The surface of the target that this binder covers is a patchwork of greasy and charged spots. At its center is a strand running from Gln59 to Arg64, where Leu61 and Phe63 offer nonpolar side chains. Beside it lies a loop from Gly40 to Pro45, with Asp41 and Lys42 carrying opposite charges and Val43 and Pro45 adding nonpolar surface. Ile4, Asn6, Asp7 and Arg9 complete the site. The target is ThiS, a thiamine biosynthesis protein from Anditalea andensis; proteins of this family are small sulfur carriers.

Target sequence: MEVIINDQRKNFPDHHQISAEELVSLTYPQSQKGIALAIGDKVIPKELWKATLIQPEDQLLIFRATQGG

The binder is an antibody Fv, with a heavy chain (HC) and a light chain (LC) that meet the target through their CDR loops. Residues are numbered sequentially along each chain, not by an antibody scheme.

Starting design: VH: QVQLVQSGAEVKKPGSSVKVSCKASGGSFSYTIISWVRQAPGQGLEWMGGIFSEIDNTNYAQKFQGRVTITADESTSTAYMELSSLRSEDTAVYYCARHRLGFVTDPDPDGGGLDIWGQGTTVTVSS VL: QSALTQPASVSASPGQSITISCTGTSSDDGRLRSVSWYQQHPGKAPKLLIFDDSKRPSGVSHRFSGSKSGNTASLTISGLQAEDEADYYCASKPRVTKWVFGTGTKVTVL

In the starting model, HC Tyr31, Phe52 and Leu101 covered target Phe63, HC Phe103 sat on Val43, and LC Lys93 paired with Asp41. All the structures are computed models, and whether a swap helped or hurt binding was likewise a computational prediction, never tested by measurement. Each variant below added its swaps to the best design so far and was compared with it.

## Variant 1

HC I33P + R100Y + G112V gave a variant predicted to bind more weakly than the starting design, which remained the best design so far. Position 33 is in CDR-H1, the other two in CDR-H3. Ile33 had only grazed target Leu61, and Pro33 lost even that. Tyr100 made slight contact with Asp41, while Val112 rested fully against it. Elsewhere, HC Tyr31 and Leu101 both lost their packing on Val43. That lost nonpolar contact may explain the result, but the three swaps cannot be separated.

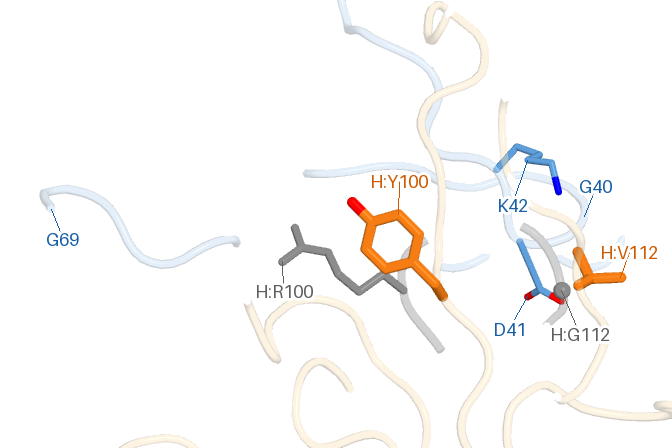
Close-up of HC G112V and R100Y, with the old side chains in gray, the new ones in orange, and the target's Gly40, Asp41, Lys42 and Gly69 in blue. Dashes in these pictures mark polar contacts in a single prediction; only those that persist from model to model count as bonds in the text.

## Variant 2

With HC F103H + T105N + G111S, all in CDR-H3, predicted affinity decreased, and nothing was carried forward. His103 still packed on target Val43, as Phe103 had. Thr105 had packed on Pro45, whereas Asn105 made only marginal contact with Leu48. Ser111, like Gly111, was at the edge of the interface. His and Asn are more polar than the residues they replaced, so they probably suit nonpolar Val43 and Pro45 less well.

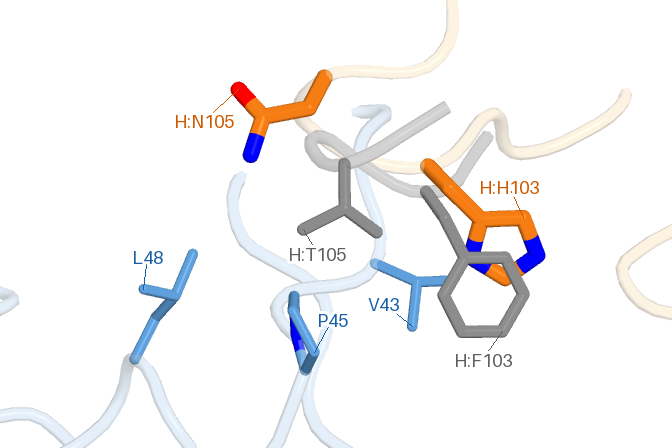
Close-up of HC F103H and T105N, with the target's Val43, Pro45 and Leu48.

## Variant 3

HC E54D + P109S joined LC V96P in this variant, which was expected to be a stronger binder and became the best design so far. In CDR-H2, Asp54 packed on target Phe63 just as Glu54 had. In CDR-H3, Ser109 kept little of Pro109's contact with Lys42. In CDR-L3, Val96 had packed on Gly40 and Leu61, with a backbone hydrogen bond to Gln59; Pro96 packed on Asp7, Gln59 and Leu61 instead. LC Asp28 also formed a salt bridge with Arg9. Pro96's broader packing is a plausible contributor, though no single swap can claim the gain.

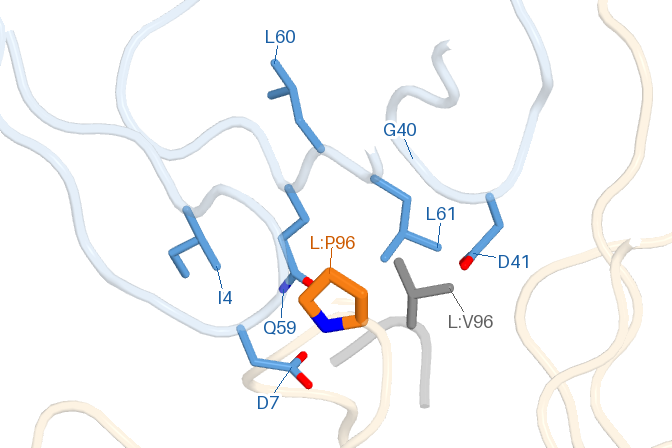
Close-up of LC V96P, with the target's Ile4, Asp7, Gly40, Asp41, Gln59, Leu60 and Leu61.

## Variant 4

The next variant, HC F29L + N57L with LC K93R, was predicted to strengthen binding, so all three swaps were carried forward. HC position 29, in CDR-H1, did not touch the target before or after. In CDR-H2, Asn57 had hydrogen-bonded to target Asp7; Leu57 packed on Asn6 and Asp7, while neighboring HC Asn59 took up a hydrogen bond to Asp7. In CDR-L3, Arg93 kept the backbone hydrogen bond to Gln59 but not Lys93's salt bridge with Asp41. One possible reason for the gain is that Leu57 added packing while a hydrogen bond to Asp7 was still made.

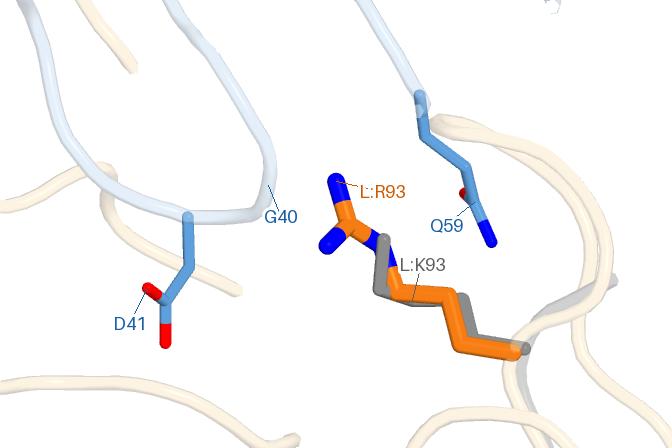
Close-up of LC K93R, with the target's Gly40, Asp41 and Gln59.

## Variant 5

HC T105L + D110W, combined with LC D28W, was expected to make a weaker binder, and the best design so far stood. Leu105 actually gained contact, reaching target Leu48 as well as Pro45. Trp110 lost Asp110's salt bridge with Lys42, and in CDR-L1 Trp28 lost Asp28's salt bridge with Arg9. Replacing the negative charge facing Arg9 with a bulky, uncharged ring is a likely part of the problem.

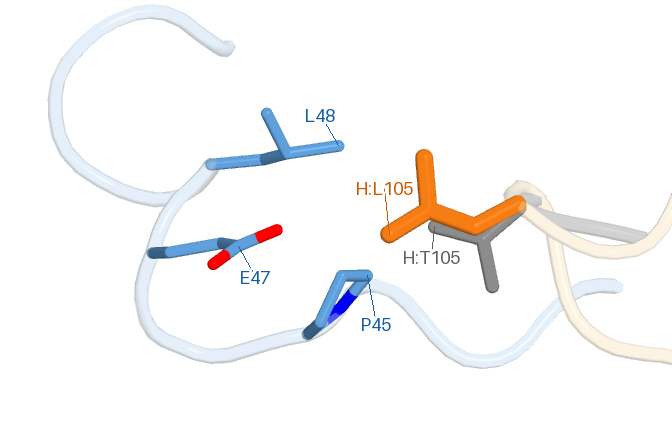
Close-up of HC T105L, with the target's Pro45, Glu47 and Leu48.

## Variant 6

HC S28T was paired with LC D29E + D53V, and predicted affinity was essentially unchanged; the best design so far was kept. None of these positions, in CDR-H1, CDR-L1 and CDR-L2 respectively, touched the target with either residue. Small changes in a few light-chain contacts came to nothing overall. Swaps this far from the target would be expected to matter little.

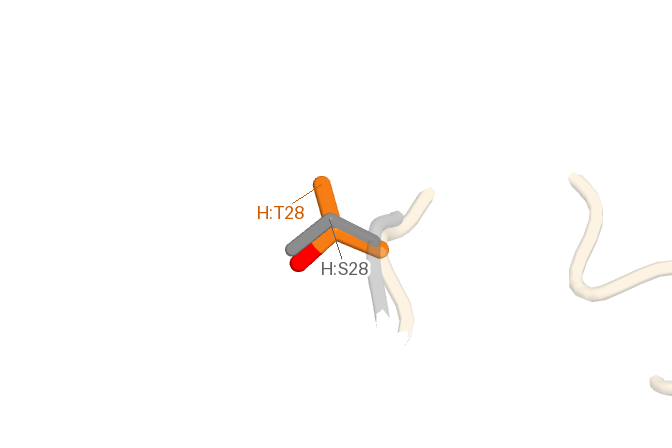
Close-up of HC S28T, where no target residue is close enough to be drawn.

## Variant 7

HC L57N, together with LC R93N + T97S, was predicted to weaken binding greatly, and the swaps were dropped. Asn57 recovered a hydrogen bond to target Asp7 but gave up Leu57's packing on Asn6 and Asp7. Asn93 lost the backbone hydrogen bond to Gln59. Thr97, also in CDR-L3, had both packed on and hydrogen-bonded to Asp7; Ser97 retained only faint contact. The shared loss of packing around Asp7 may account for much of the drop, though the swaps came together.

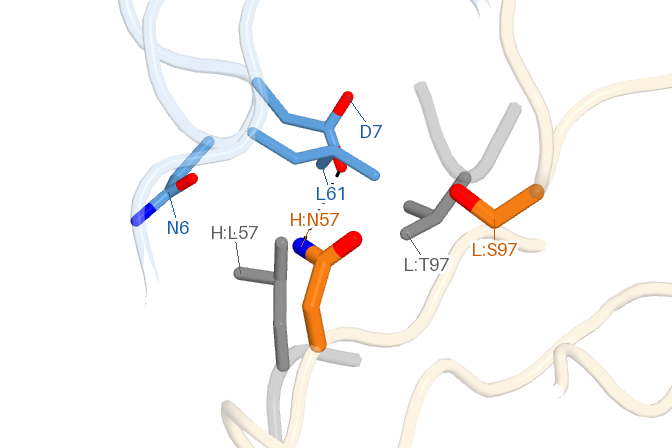
Close-up of HC L57N and LC T97S, with the target's Asn6, Asp7 and Leu61.

## Variant 8

For HC T32V + D110P with LC D29E, the prediction was binding about equal to that of the best design so far, which was retained. HC position 32 and LC position 29 had no target contact in either version. Pro110 replaced Asp110's salt bridge with a backbone hydrogen bond to the same residue, target Lys42. The salt bridge may therefore contribute little to predicted binding.

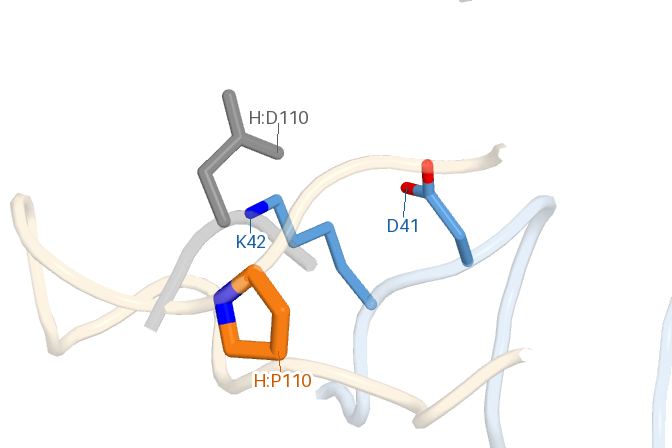
Close-up of HC D110P, with the target's Asp41 and Lys42.

## Variant 9

HC Y31K + D110E and LC P96V together made a variant predicted to be a weaker binder, so none was kept. Tyr31 had packed on target Val43 and Phe63; Lys31 held only Phe63. Glu110, despite its negative charge, lost the salt bridge with Lys42. Val96 gained backbone hydrogen bonds to Asp7 and Gln59 but packed only on Leu61. A charged Lys is probably a poor match for nonpolar Phe63, though the other swaps may have contributed.

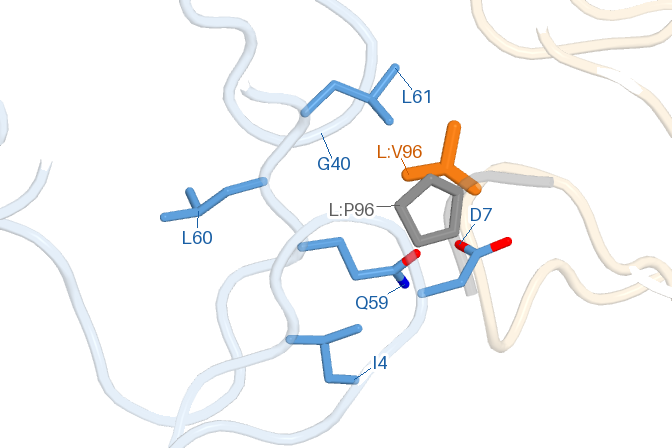
Close-up of LC P96V, with the target's Ile4, Asp7, Gly40, Gln59, Leu60 and Leu61.

## Variant 10

HC F52P + T58D plus LC P94Q led to a large predicted loss of affinity, leaving the best design so far in place. Here the whole binder shifted on the target. Phe52, in CDR-H2, had packed on target Leu61 and Phe63; Pro52 met Phe63 and Ala65. Asp58 lost Thr58's slight contact with Asp7, and Gln94 lost Pro94's backbone hydrogen bond to Gln59. Losing a large aromatic side chain from the nonpolar center may have helped to unseat the binder, but the swaps were not tested apart.

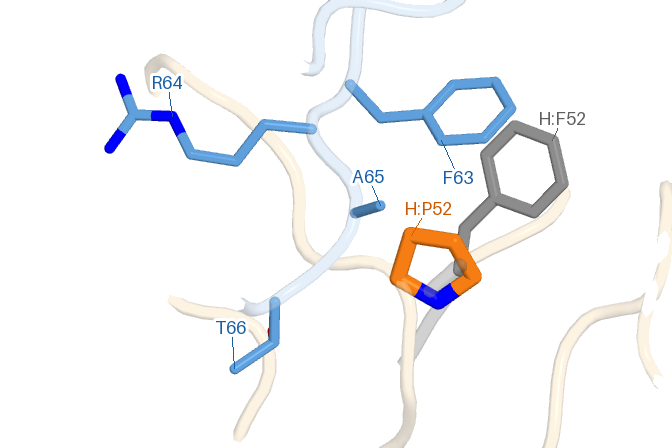
Close-up of HC F52P, with the old binder laid onto the new pose and the target's Phe63, Arg64, Ala65 and Thr66.

## Variant 11

When HC S28T + L57A was combined with LC P96V, binding was predicted to be far weaker, and the swaps were discarded. Position 28 again made no contact. Ala57 lost all of Leu57's packing on target Asn6 and Asp7, and Val96 again exchanged some of Pro96's packing for backbone hydrogen bonds. Ala is probably too small to fill Leu's place, although P96V may share the blame.

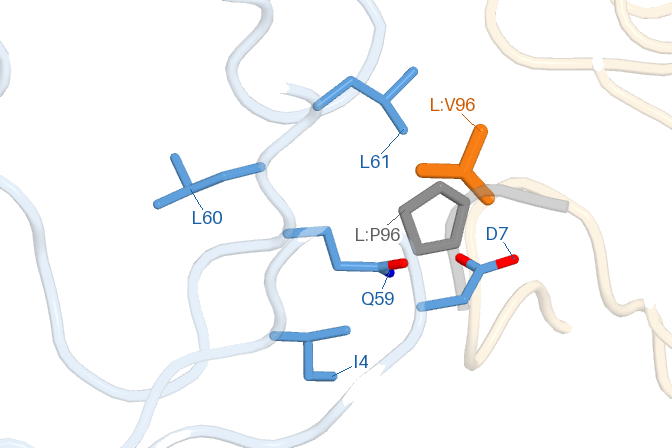
Close-up of LC P96V, with the target's Ile4, Asp7, Gln59, Leu60 and Leu61.

## Variant 12

HC Y31I + H99R was predicted to increase affinity, and this pair became part of the best design so far. Ile31 kept Tyr31's packing on target Phe63 but lost that on Val43. In CDR-H3, His99 had only brushed Asp41, whereas Arg99 formed a salt bridge with it. That pairing of opposite charges is the likelier source of the gain, but the two swaps were not separated.

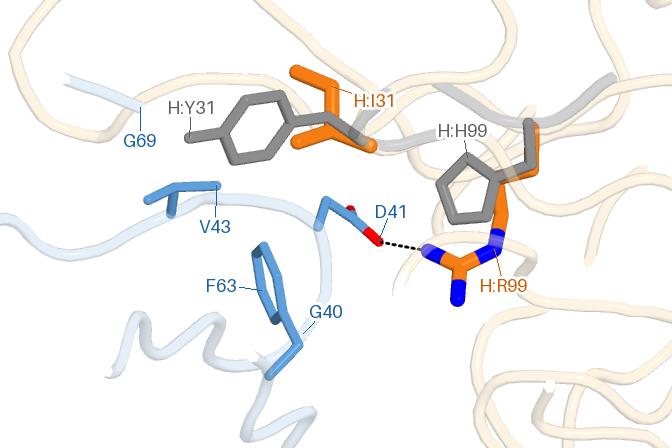
Close-up of HC Y31I and H99R, with the target's Gly40, Asp41, Val43, Phe63 and Gly69.

## Variant 13

HC D110S with LC R93K left predicted binding about where it was, so neither swap was adopted. Ser110 lost the salt bridge with target Lys42. Arg93 had by now formed a salt bridge with Asp41 and hydrogen bonds to Gln59; Lys93 kept only the backbone hydrogen bond. The contacts alone would suggest a loss, so they do not explain the even result.

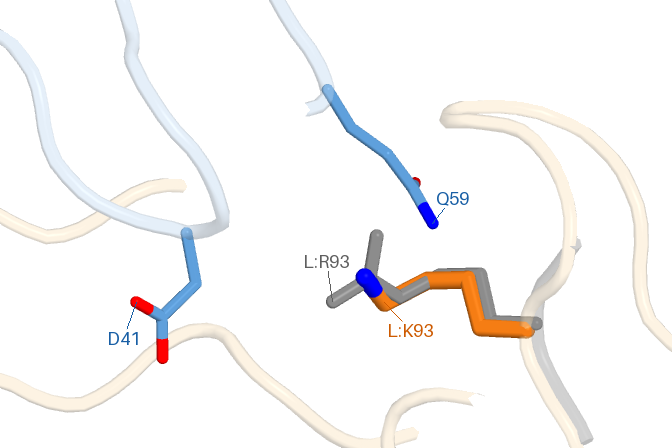
Close-up of LC R93K, with the target's Asp41 and Gln59.

## Variant 14

HC N59D + LC D52Y was expected to bind less strongly, and the best design so far went unchanged. Asn59, in CDR-H2, had hydrogen-bonded to target Asp7; Asp59 instead placed a second negative charge beside it. In CDR-L2, Tyr52 removed a like charge near Asp41 but made no contact of its own. Repulsion at Asp7 is the probable cause.

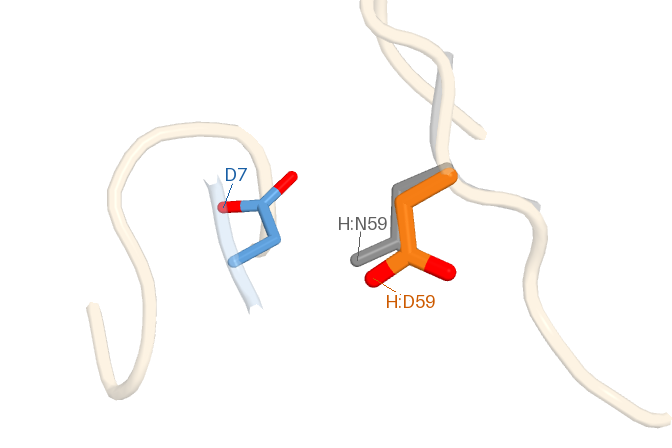
Close-up of HC N59D, with the target's Asp7.

## Variant 15

HC F103M + V104A, neighbors in CDR-H3, yielded no meaningful change in predicted affinity, and the original pair was kept. Met103 packed on target Val43 as Phe103 had. Ala104 kept the backbone hydrogen bonding with Val43 and the packing on Ile44, losing only Pro45. Both replacements are nonpolar, which may be why they were tolerated.

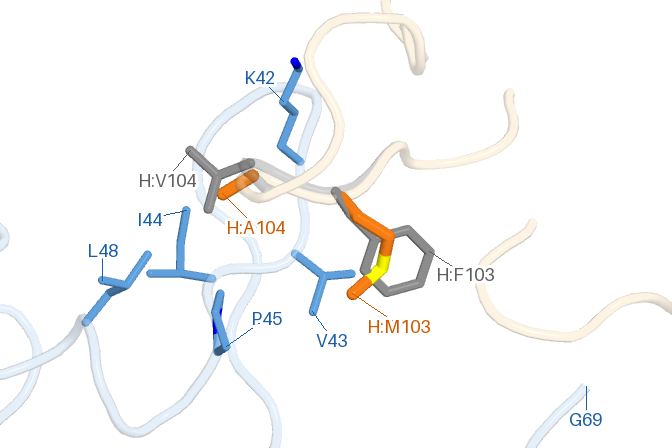
Close-up of HC V104A and F103M, with the target's Lys42, Val43, Ile44, Pro45, Leu48 and Gly69.

## Variant 16

HC S109D, with LC P96V + W99Y, was predicted to weaken binding, so the best design so far held. Asp109 gained a backbone hydrogen bond to target Lys42, and position 99 touched nothing before or after. Val96 lost packing on Asp7 but gained backbone hydrogen bonds to Asp7 and Gln59. These contacts do not clearly explain the loss.

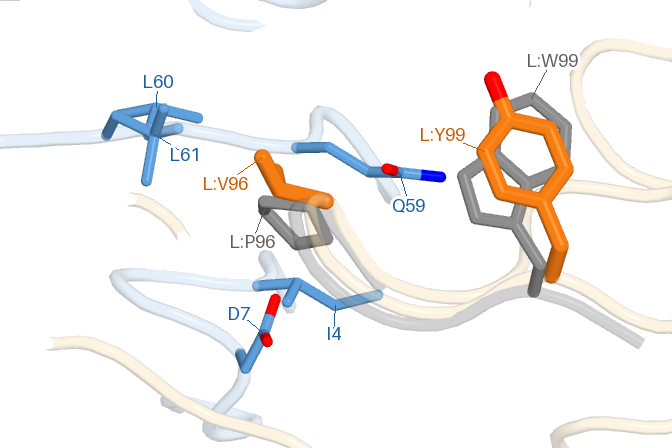
Close-up of LC P96V and W99Y, with the target's Ile4, Asp7, Gln59, Leu60 and Leu61.

## Variant 17

LC R33K + P96V also lowered predicted affinity, and neither swap was retained. In CDR-L1, Arg33 had formed a salt bridge with target Glu57; Lys33 lost it while staying close to like-charged Arg9. Val96 again lost its packing on Asp7. The missing salt bridge is a reasonable explanation, with P96V a possible partner.

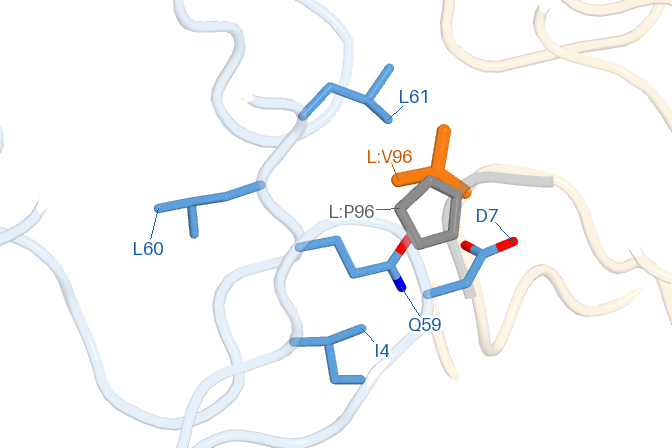
Close-up of LC P96V, with the target's Ile4, Asp7, Gln59, Leu60 and Leu61.

## The final design

The overall best was the design reached with variant 12. It carries HC F29L, Y31I, E54D, N57L, H99R and P109S, with LC K93R and V96P, and is predicted to bind far more strongly than the starting design.

Final design: VH: QVQLVQSGAEVKKPGSSVKVSCKASGGSLSITIISWVRQAPGQGLEWMGGIFSDIDLTNYAQKFQGRVTITADESTSTAYMELSSLRSEDTAVYYCARRRLGFVTDPDSDGGGLDIWGQGTTVTVSS VL: QSALTQPASVSASPGQSITISCTGTSSDDGRLRSVSWYQQHPGKAPKLLIFDDSKRPSGVSHRFSGSKSGNTASLTISGLQAEDEADYYCASRPRPTKWVFGTGTKVTVL

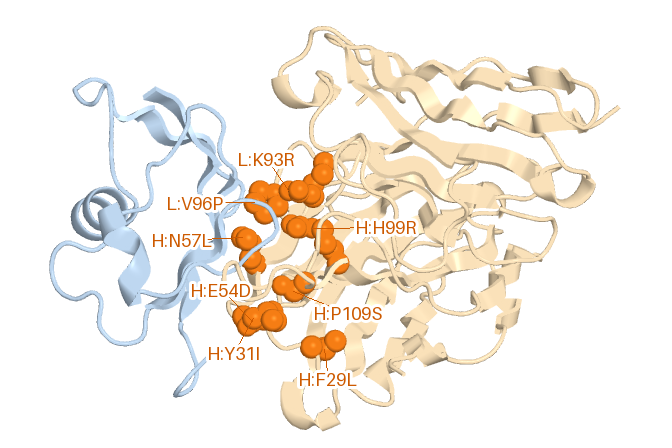
The whole final complex, with the target in pale blue, the binder in pale orange, and the side chains that differ from the start as orange spheres.

## What this target wants from a binder

The predictions favor a nonpolar center ringed by well-placed charges. Against target Leu61, Phe63 and Val43, HC positions 31, 52, 101 and 103 call for nonpolar or aromatic side chains. Ile served at 31 where Lys appeared in a weaker variant, and Met matched Phe at 103. Position 101 was never varied, and the evidence at 52 is a single mixed variant.

Near Asn6 and Asp7, HC position 57 favors Leu: both Asn and Ala appeared in much weaker variants. LC position 96 favors Pro, since every return to Val came with a predicted loss, though always alongside other swaps. HC Asn59 is best left uncharged, because an acid there faces Asp7.

Asp41 favors a positive partner, with Arg at HC 99 the leading choice. LC 93 accepts Arg or Lys about equally. In CDR-L1, Asp28 opposite Arg9 and Arg33 opposite Glu57 look worth keeping. The salt bridge from HC Asp110 to Lys42 seems dispensable, as Pro and Ser did about as well there, although Trp and Glu occurred in weaker variants.

What to avoid, then, is polar or charged groups against the nonpolar center, small residues at HC 57, and acids beside Asp7. Because most swaps were made in groups, these are leanings rather than settled rules.